User: The target is cyclic pyranopterin monophosphate synthase from Actinomycetes.

Target sequence: MARASEASKASPTRASQESRSDTLSHVDERGAARMVDVSAKGATKRTAVAAGALRTSPQVAALISAGGLPKGDALATARVAGILAAKRTSDLIPLCHQLALTGVDVDFAVGESDVEITATVRSTDRTGVEMEALTAVSVAGLALYDMIKAVDPAARIDDIRVLRKEGGKTGSWVR

Starting minibinder: QKSSSSESDERAQREVNALLLKMSDSDLKLFLKLLKGGGLGPSNASDMLAFIKEFMRENSRHHHHHHH

Predicted structure:
Amino acid sequence: MARASEASKASPTRASQESRSDTLSHVDERGAARMVDVSAKGATKRTAVAAGALRTSPQVAALISAGGLPKGDALATARVAGILAAKRTSDLIPLCHQLALTGVDVDFAVGESDVEITATVRSTDRTGVEMEALTAVSVAGLALYDMIKAVDPAARIDDIRVLRKEGGKTGSWVR
Amino acid sequence: QKSSSSESDERAQREVNALLLKMSDSDLKLFLKLLKGGGLGPSNASDMLAFIKEFMRENSRHHHHHHH
Repeated sequence: MARASEASKASPTRASQESRSDTLSHVDERGAARMVDVSAKGATKRTAVAAGALRTSPQVAALISAGGLPKGDALATARVAGILAAKRTSDLIPLCHQLALTGVDVDFAVGESDVEITATVRSTDRTGVEMEALTAVSVAGLALYDMIKAVDPAARIDDIRVLRKEGGKTGSWVR
Repeated sequence: QKSSSSESDERAQREVNALLLKMSDSDLKLFLKLLKGGGLGPSNASDMLAFIKEFMRENSRHHHHHHH
């Protein structure tokens, strides 16, 4: 007679370990979402750097480097898309203020099977530009995917994060 | 000194980015159509810079009027 195998039970999870966080800048004390009131801040020079990656195949990476894609130059297209997206961040992210950007750079590093994306955004304004940098990276990634999806539909966009921000009331932050 | 071509490419790319930032959304979309319709476009940042400057010269002529 074969014996039934026992299933190991997962350990109990302590759901209440994490307590509270400080009040978020985009959420009032009752939890309702609202825009940050920046009227009391002075405008300062702001810089933010964000990064992300398109994870794909060696074939796609080679095609991007050689400029062999049917839809044209993937990096130039993604760069324009990222710059456009940075300018339109307030249209996409409901609690972001519209900002006059003074610089947007979108840079790429093509590896063996990935494309690293880096966006640097600058403004002189009352709030930081990390959301604009994140948006630029994200949309540049979408534009890359669109250019290569016929060859590698399984490609992924991942690792989207802020690397650095400077200026404003919190000063410099570096990952 | 040994990386002078890399430095000139980066400067040209920064100037390209600055010009793209100044363009209206509609001009950017038109620019993209022209870039894609030309097959492989400019092969480096300096050629791209020249291409953008010519596009902007042509596009500014289309917006010019004698009166209002």

Model: All structures and binding effects discussed here come from computation rather than experiment.

User: What does L30I+P42A do to the binder?

Model: It is predicted to boost binding and becomes the parent, the design on which further changes are made. Position 30, in the second helix, stays clear of the target, while loop residue 42 grazes target D73 before and both G72 and D73 after. Elsewhere, binder K36 gains contact with target M147, and binder L21 loses target V104. These small shifts single out neither change.

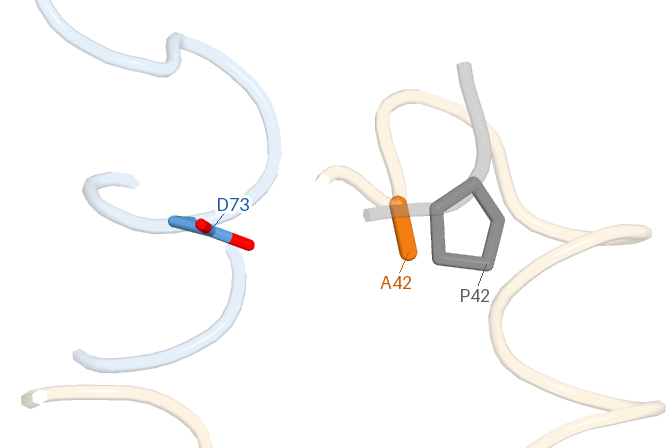
P42A beside target D73, with the old side chain gray, the new one orange and target residues blue. The close-ups each come from a single predicted structure, whose polar contacts are dashed; the text follows the consensus of the predictions, so the two can differ.

User: How about Q13K+M23Y+F31I?

Model: This variant is predicted to bind worse, so the parent stays. In the first helix, Q13 rests against target R79, whereas lysine only brushes target D107. I31 has less contact with target V80 than the larger phenylalanine does. Residue 23 keeps its backbone hydrogen bond to target K87, but binder L21 loses its own, along with its contact to target L101. Binder N17 also shifts from target I83 toward R79. The loosened packing may explain the result.

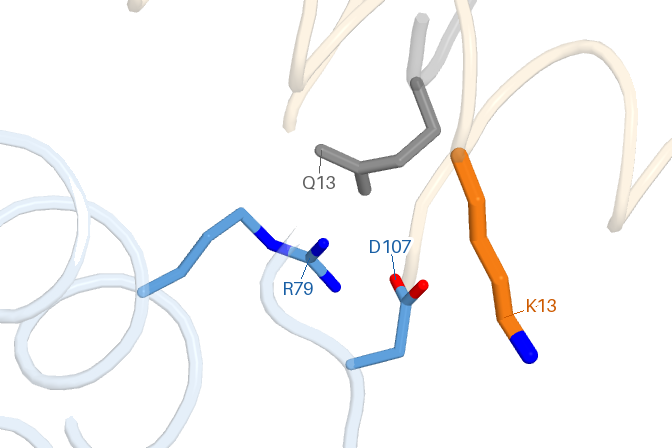
Q13K with target R79 and D107.

User: And L32A alone?

Model: The calculation favors it, making it the new parent. L32, in the second helix, lies against target T77 and V80, which alanine only just reaches. Meanwhile binder L21 regains target V104. A smaller side chain may let the helices settle more comfortably, so less contact at one position need not be a cost.

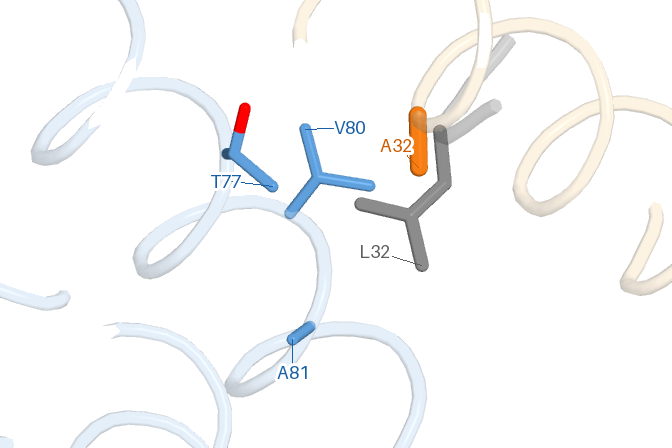
L32A near target T77, V80 and A81.

User: What happens with R14Y+K29R+L35F?

Model: Predicted binding is greatly diminished, and the changes are dropped. Y14 loses the arginine's light touch on target D105. R29, like the lysine, lies on target L84 with its positive charge near target R88. F35 extends the leucine's contact from target A76 to T77 and V80, while binder N17 loses target I83. The ring may be too bulky for this helical surface, but its effect is not isolated.

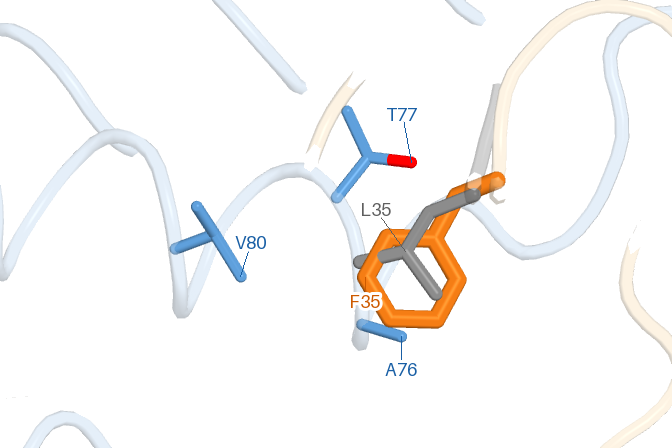
L35F with target A76, T77 and V80.

User: What about A32K+L35E?

Model: It is a far poorer predicted binder and is set aside. No reliable bound arrangement emerges, so the new contacts are unknown. In the parent, these positions face target A76, T77 and V80, a largely nonpolar patch that would probably offer charged groups little in return for the water they shed.

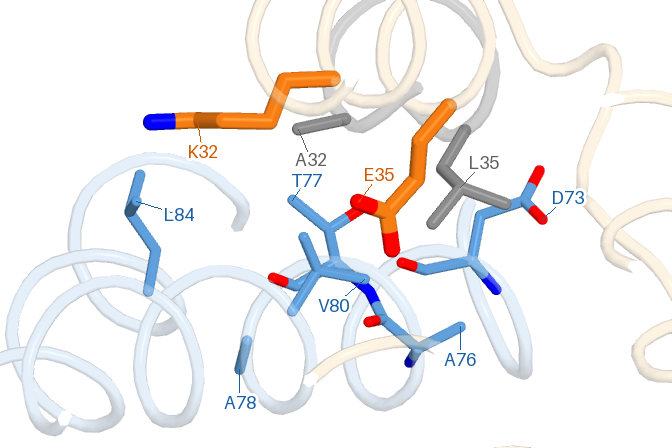
L35E and A32K, overlaid on the parent's pose, with target D73, A76, T77 and V80.

User: How does M23N+L28V fare?

Model: The calculation strongly disfavors it, so the parent stands. N23, in the loop between the first two helices, keeps the backbone hydrogen bond to target K87. L28 spans target V80 and L84, but the shorter valine reaches only L84, and binder L20 loses V80 too. Uncovering that hydrophobic residue is a plausible cost, though losing the methionine may also matter.

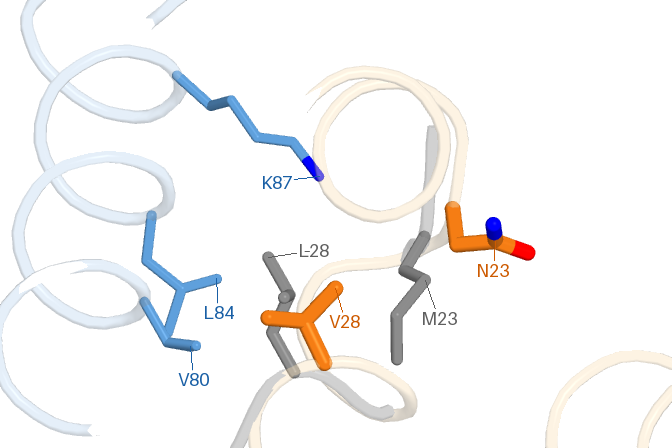
L28V and M23N with target V80, L84 and K87.

User: What is the effect of L21Q+K22Q?

Model: The pair is expected to reduce affinity sharply and is not kept. K22 has no lasting contact with the target. L21, however, nestles between I83 and K87 of a target helix and the stretch from L101 to V104, with its backbone hydrogen-bonded to K87. The variant cannot be placed with confidence, and a polar amide in that niche is the likelier cause.

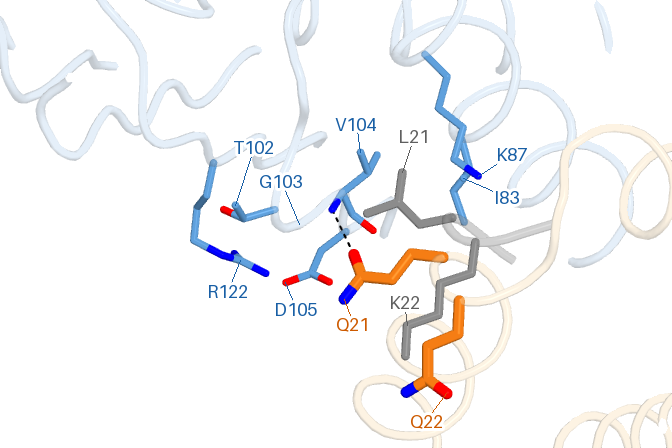
L21Q and K22Q near target I83, K87, T102, G103 and V104.

User: And L35S+K36I?

Model: Binding is predicted to be worse, which leaves the parent in place. Serine gives up the leucine's contact with target A76. Isoleucine trades the lysine's salt bridge to target D146 and contact with M147 for packing against T77. Either loss could contribute.

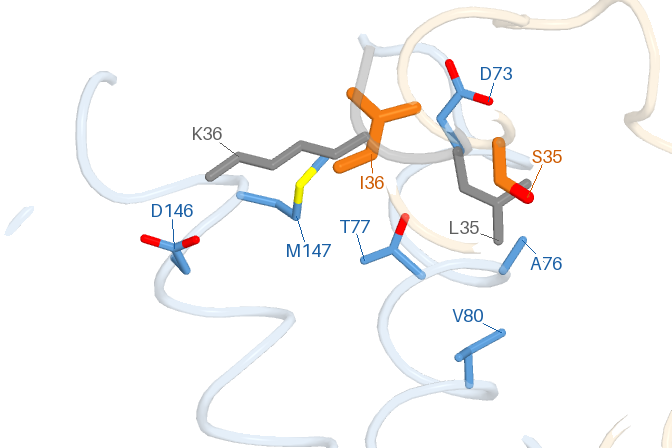
K36I and L35S with target A76, T77, D146 and M147.

User: What does K36A+G37N+G41H give?

Model: A better predicted binder, which takes over as parent. A36 gives up the salt bridge to target D146, but touches M147 and T77 and hydrogen-bonds to T77 through its backbone. N37 skims target K71, and loop position 41 stays off the target. Binder A32 now sits against target V80, and binder L35 forms a backbone-to-backbone hydrogen bond with target D73. The end of the second helix seems to fit more closely, though the credit belongs to the set.

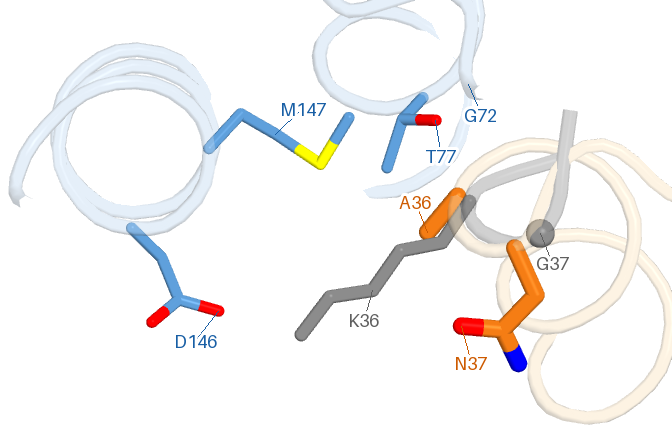
K36A and G37N with target G72, T77, D146 and M147.

User: How about L28E+A36K+G38Y?

Model: Predicted binding is about the same, and the parent is retained. E28 loses target V80 but keeps L84 and forms salt bridges with K87 and R88. K36 and Y38 lose the target contacts of the smaller residues they replace. The binder shifts, so that its D25 lets go of target L84 and K87 while its L40 meets target D73 and A76. Gains and losses appear to cancel.

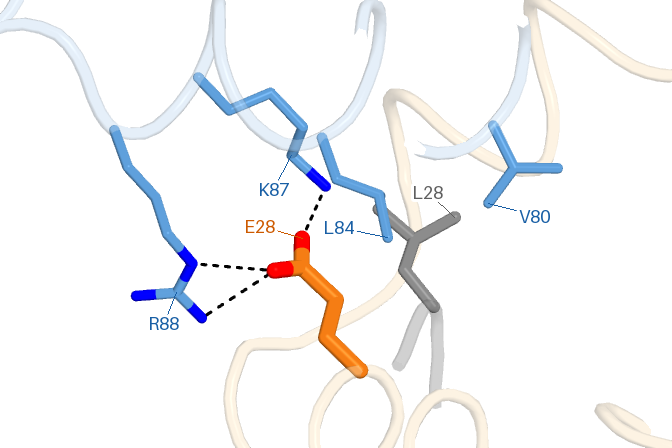
L28E with target V80, L84, K87 and R88.

User: What about L21E+L35K?

Model: This is predicted to bind far worse and is discarded. The modelled complex is too uncertain to read. Both leucines cover target surface in the parent, L21 beside K87 and L101 to V104, and L35 on A76 and T77. Burying a charge at either site is probably costly.

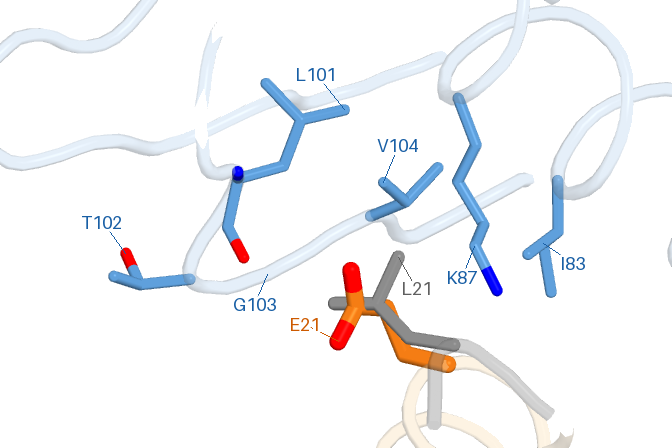
L21E with target I83, K87 and L101 to V104.

User: And K29M+L35H?

Model: It is expected to reduce affinity greatly, so the parent is unchanged. M29 keeps the contact with target L84 and removes a positive charge near target R88, which looks helpful in principle. H35, though, holds on to target A76 while losing T77 and the backbone bond to D73, and binder A36 loses target M147. That points toward the histidine as the liability, without proving it.

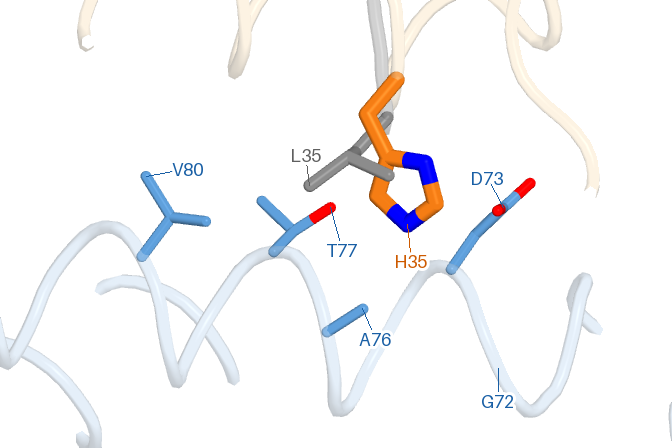
L35H with target D73, A76, T77 and V80.

User: What comes of L21Y+M23D?

Model: The pair is heavily disfavored by the calculation and goes no further. There is no dependable pose to inspect. Tyrosine may be too large for the leucine's niche beside target K87 and L101, while aspartate could disturb the binder loop whose backbone bonds to K87.

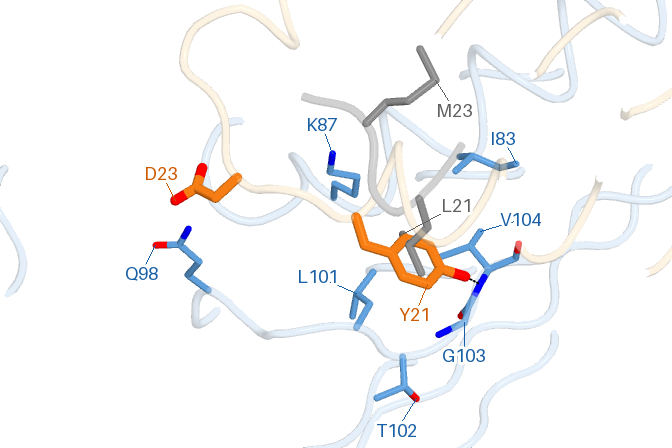
L21Y and M23D near target I83, K87 and L101 to V104.

User: What does N17Q do?

Model: It leaves predicted binding essentially unchanged and is not adopted. N17, in the first helix, touches target I83 and hydrogen-bonds to D105. The longer glutamine lies against target R79, I83 and D105 and bonds to the backbone of V106 instead. Either amide seems able to find a partner along this strand.

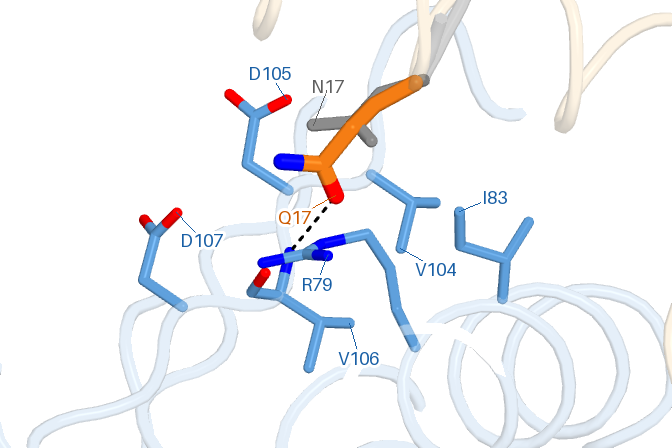
N17Q with target R79, I83, D105 and V106.

User: How does L20Y+F51L compare with the parent?

Model: It is expected to enhance affinity and becomes the parent. Y20 covers target V80 and I83, as the leucine does, and a broad ring may suit that hydrophobic surface. Position 51, in the third helix, is away from the target but could affect the binder's internal packing. Binder F31 loses target V80, so the contacts alone do not explain the gain.

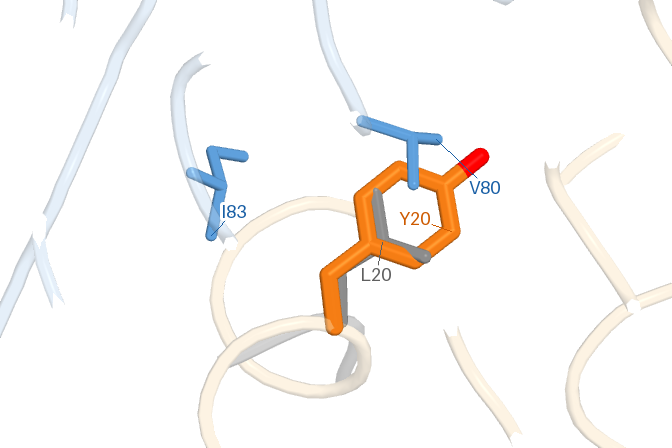
L20Y with target V80 and I83.

User: What about M48Q?

Model: This change is predicted to diminish binding, so methionine stays. M48, in the third helix, only grazes target A76, and glutamine grazes A76 and R79. That says little about the cause, though a polar group may support the binder's fold less well.

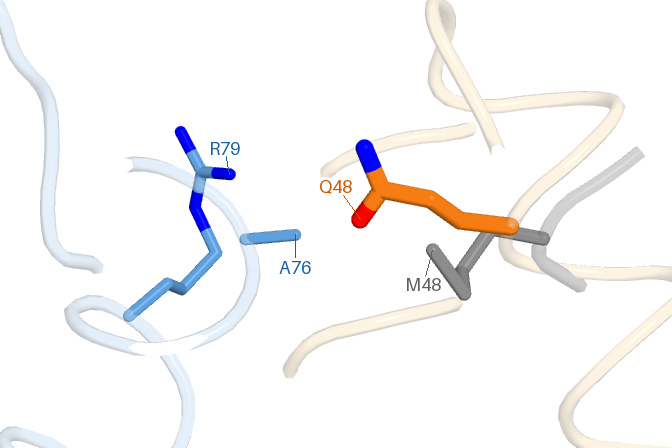
M48Q with target A76 and R79.

User: And Y20K?

Model: Lysine makes a much poorer predicted binder and is not carried forward. The variant has no trustworthy placement on the target. As the only change, it suggests that target V80 and I83 need a hydrophobic partner, such as leucine or the ring of tyrosine, rather than a charged one.

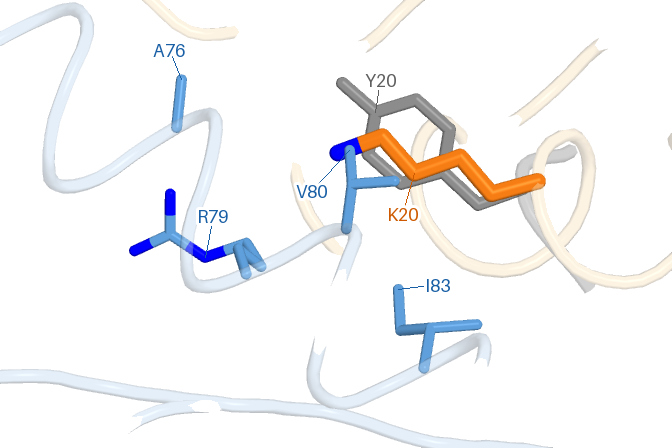
Y20K with target A76, R79, V80 and I83.

User: What happens with Y20D+G38P?

Model: The variant is predicted to bind far worse, and the parent holds. Its position on the target is again uncertain. A short, charged aspartate would cover target V80 and I83 poorly, consistent with the lysine result. Proline may also restrict the binder loop where G38 brushes target G72.

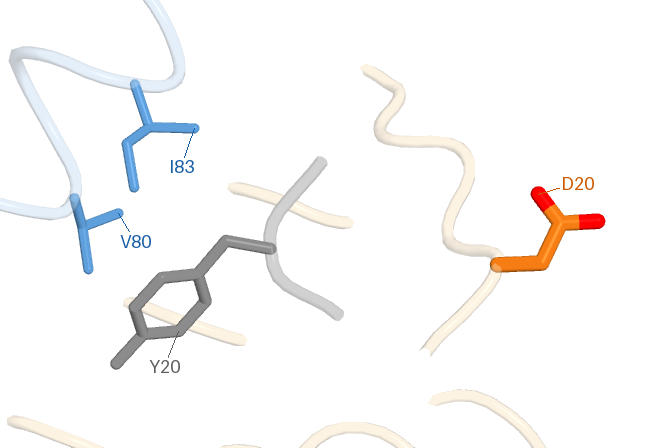
Y20D, overlaid on the parent's pose, with target V80 and I83.

User: Which design is best overall?

Model: The current parent, which carries L20Y+L30I+L32A+K36A+G37N+G41H+P42A+F51L. It is predicted to bind far better than the starting design, and its interface is modelled with confidence.

Final sequence: QKSSSSESDERAQREVNALYLKMSDSDLKIFAKLLANGGLHASNASDMLALIKEFMRENSRHHHHHHH

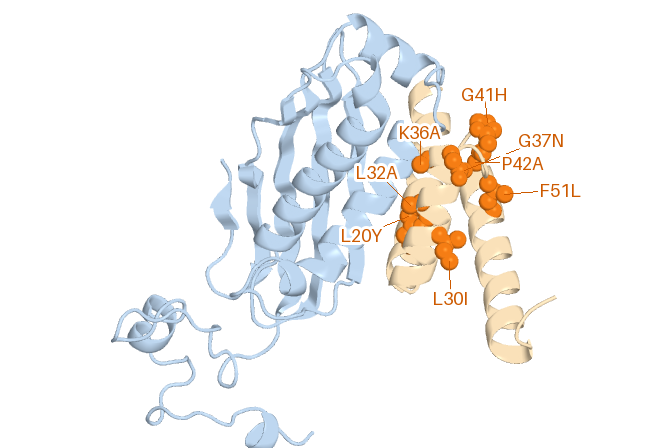
The whole final complex, with the target pale blue, the binder pale orange and side chains that differ from the start as orange spheres.

User: What does this target want from a binder?

Model: The predictions favor hydrophobic cover along the target helix bearing A76, V80, I83 and L84. On the binder, that means tyrosine or leucine at 20 over target V80 and I83, leucine at 21 between that helix and target L101 to G103, leucine at 28 across target V80 and L84, and leucine at 35 on target A76. Alanine is favored at 32 and, as part of a set, at 36, where small side chains may allow a close approach to target T77, V80 and M147.

Polar contacts border this patch. An amide at binder 17 meets the target strand at D105 or V106, binder D25 pairs with target K87 and R88, and the binder's backbone bonds to target K87, D73 and T77. Glutamate at binder 28 is tolerated in one combination with a shifted pose, probably because target K87 and R88 can pair with it.

The calculations argue against charge at binder 20 and against replacing M48 with glutamine. Every variant that replaces L21, M23 or L35 is also disfavored, although each carries other changes, so keeping those residues is the cautious choice.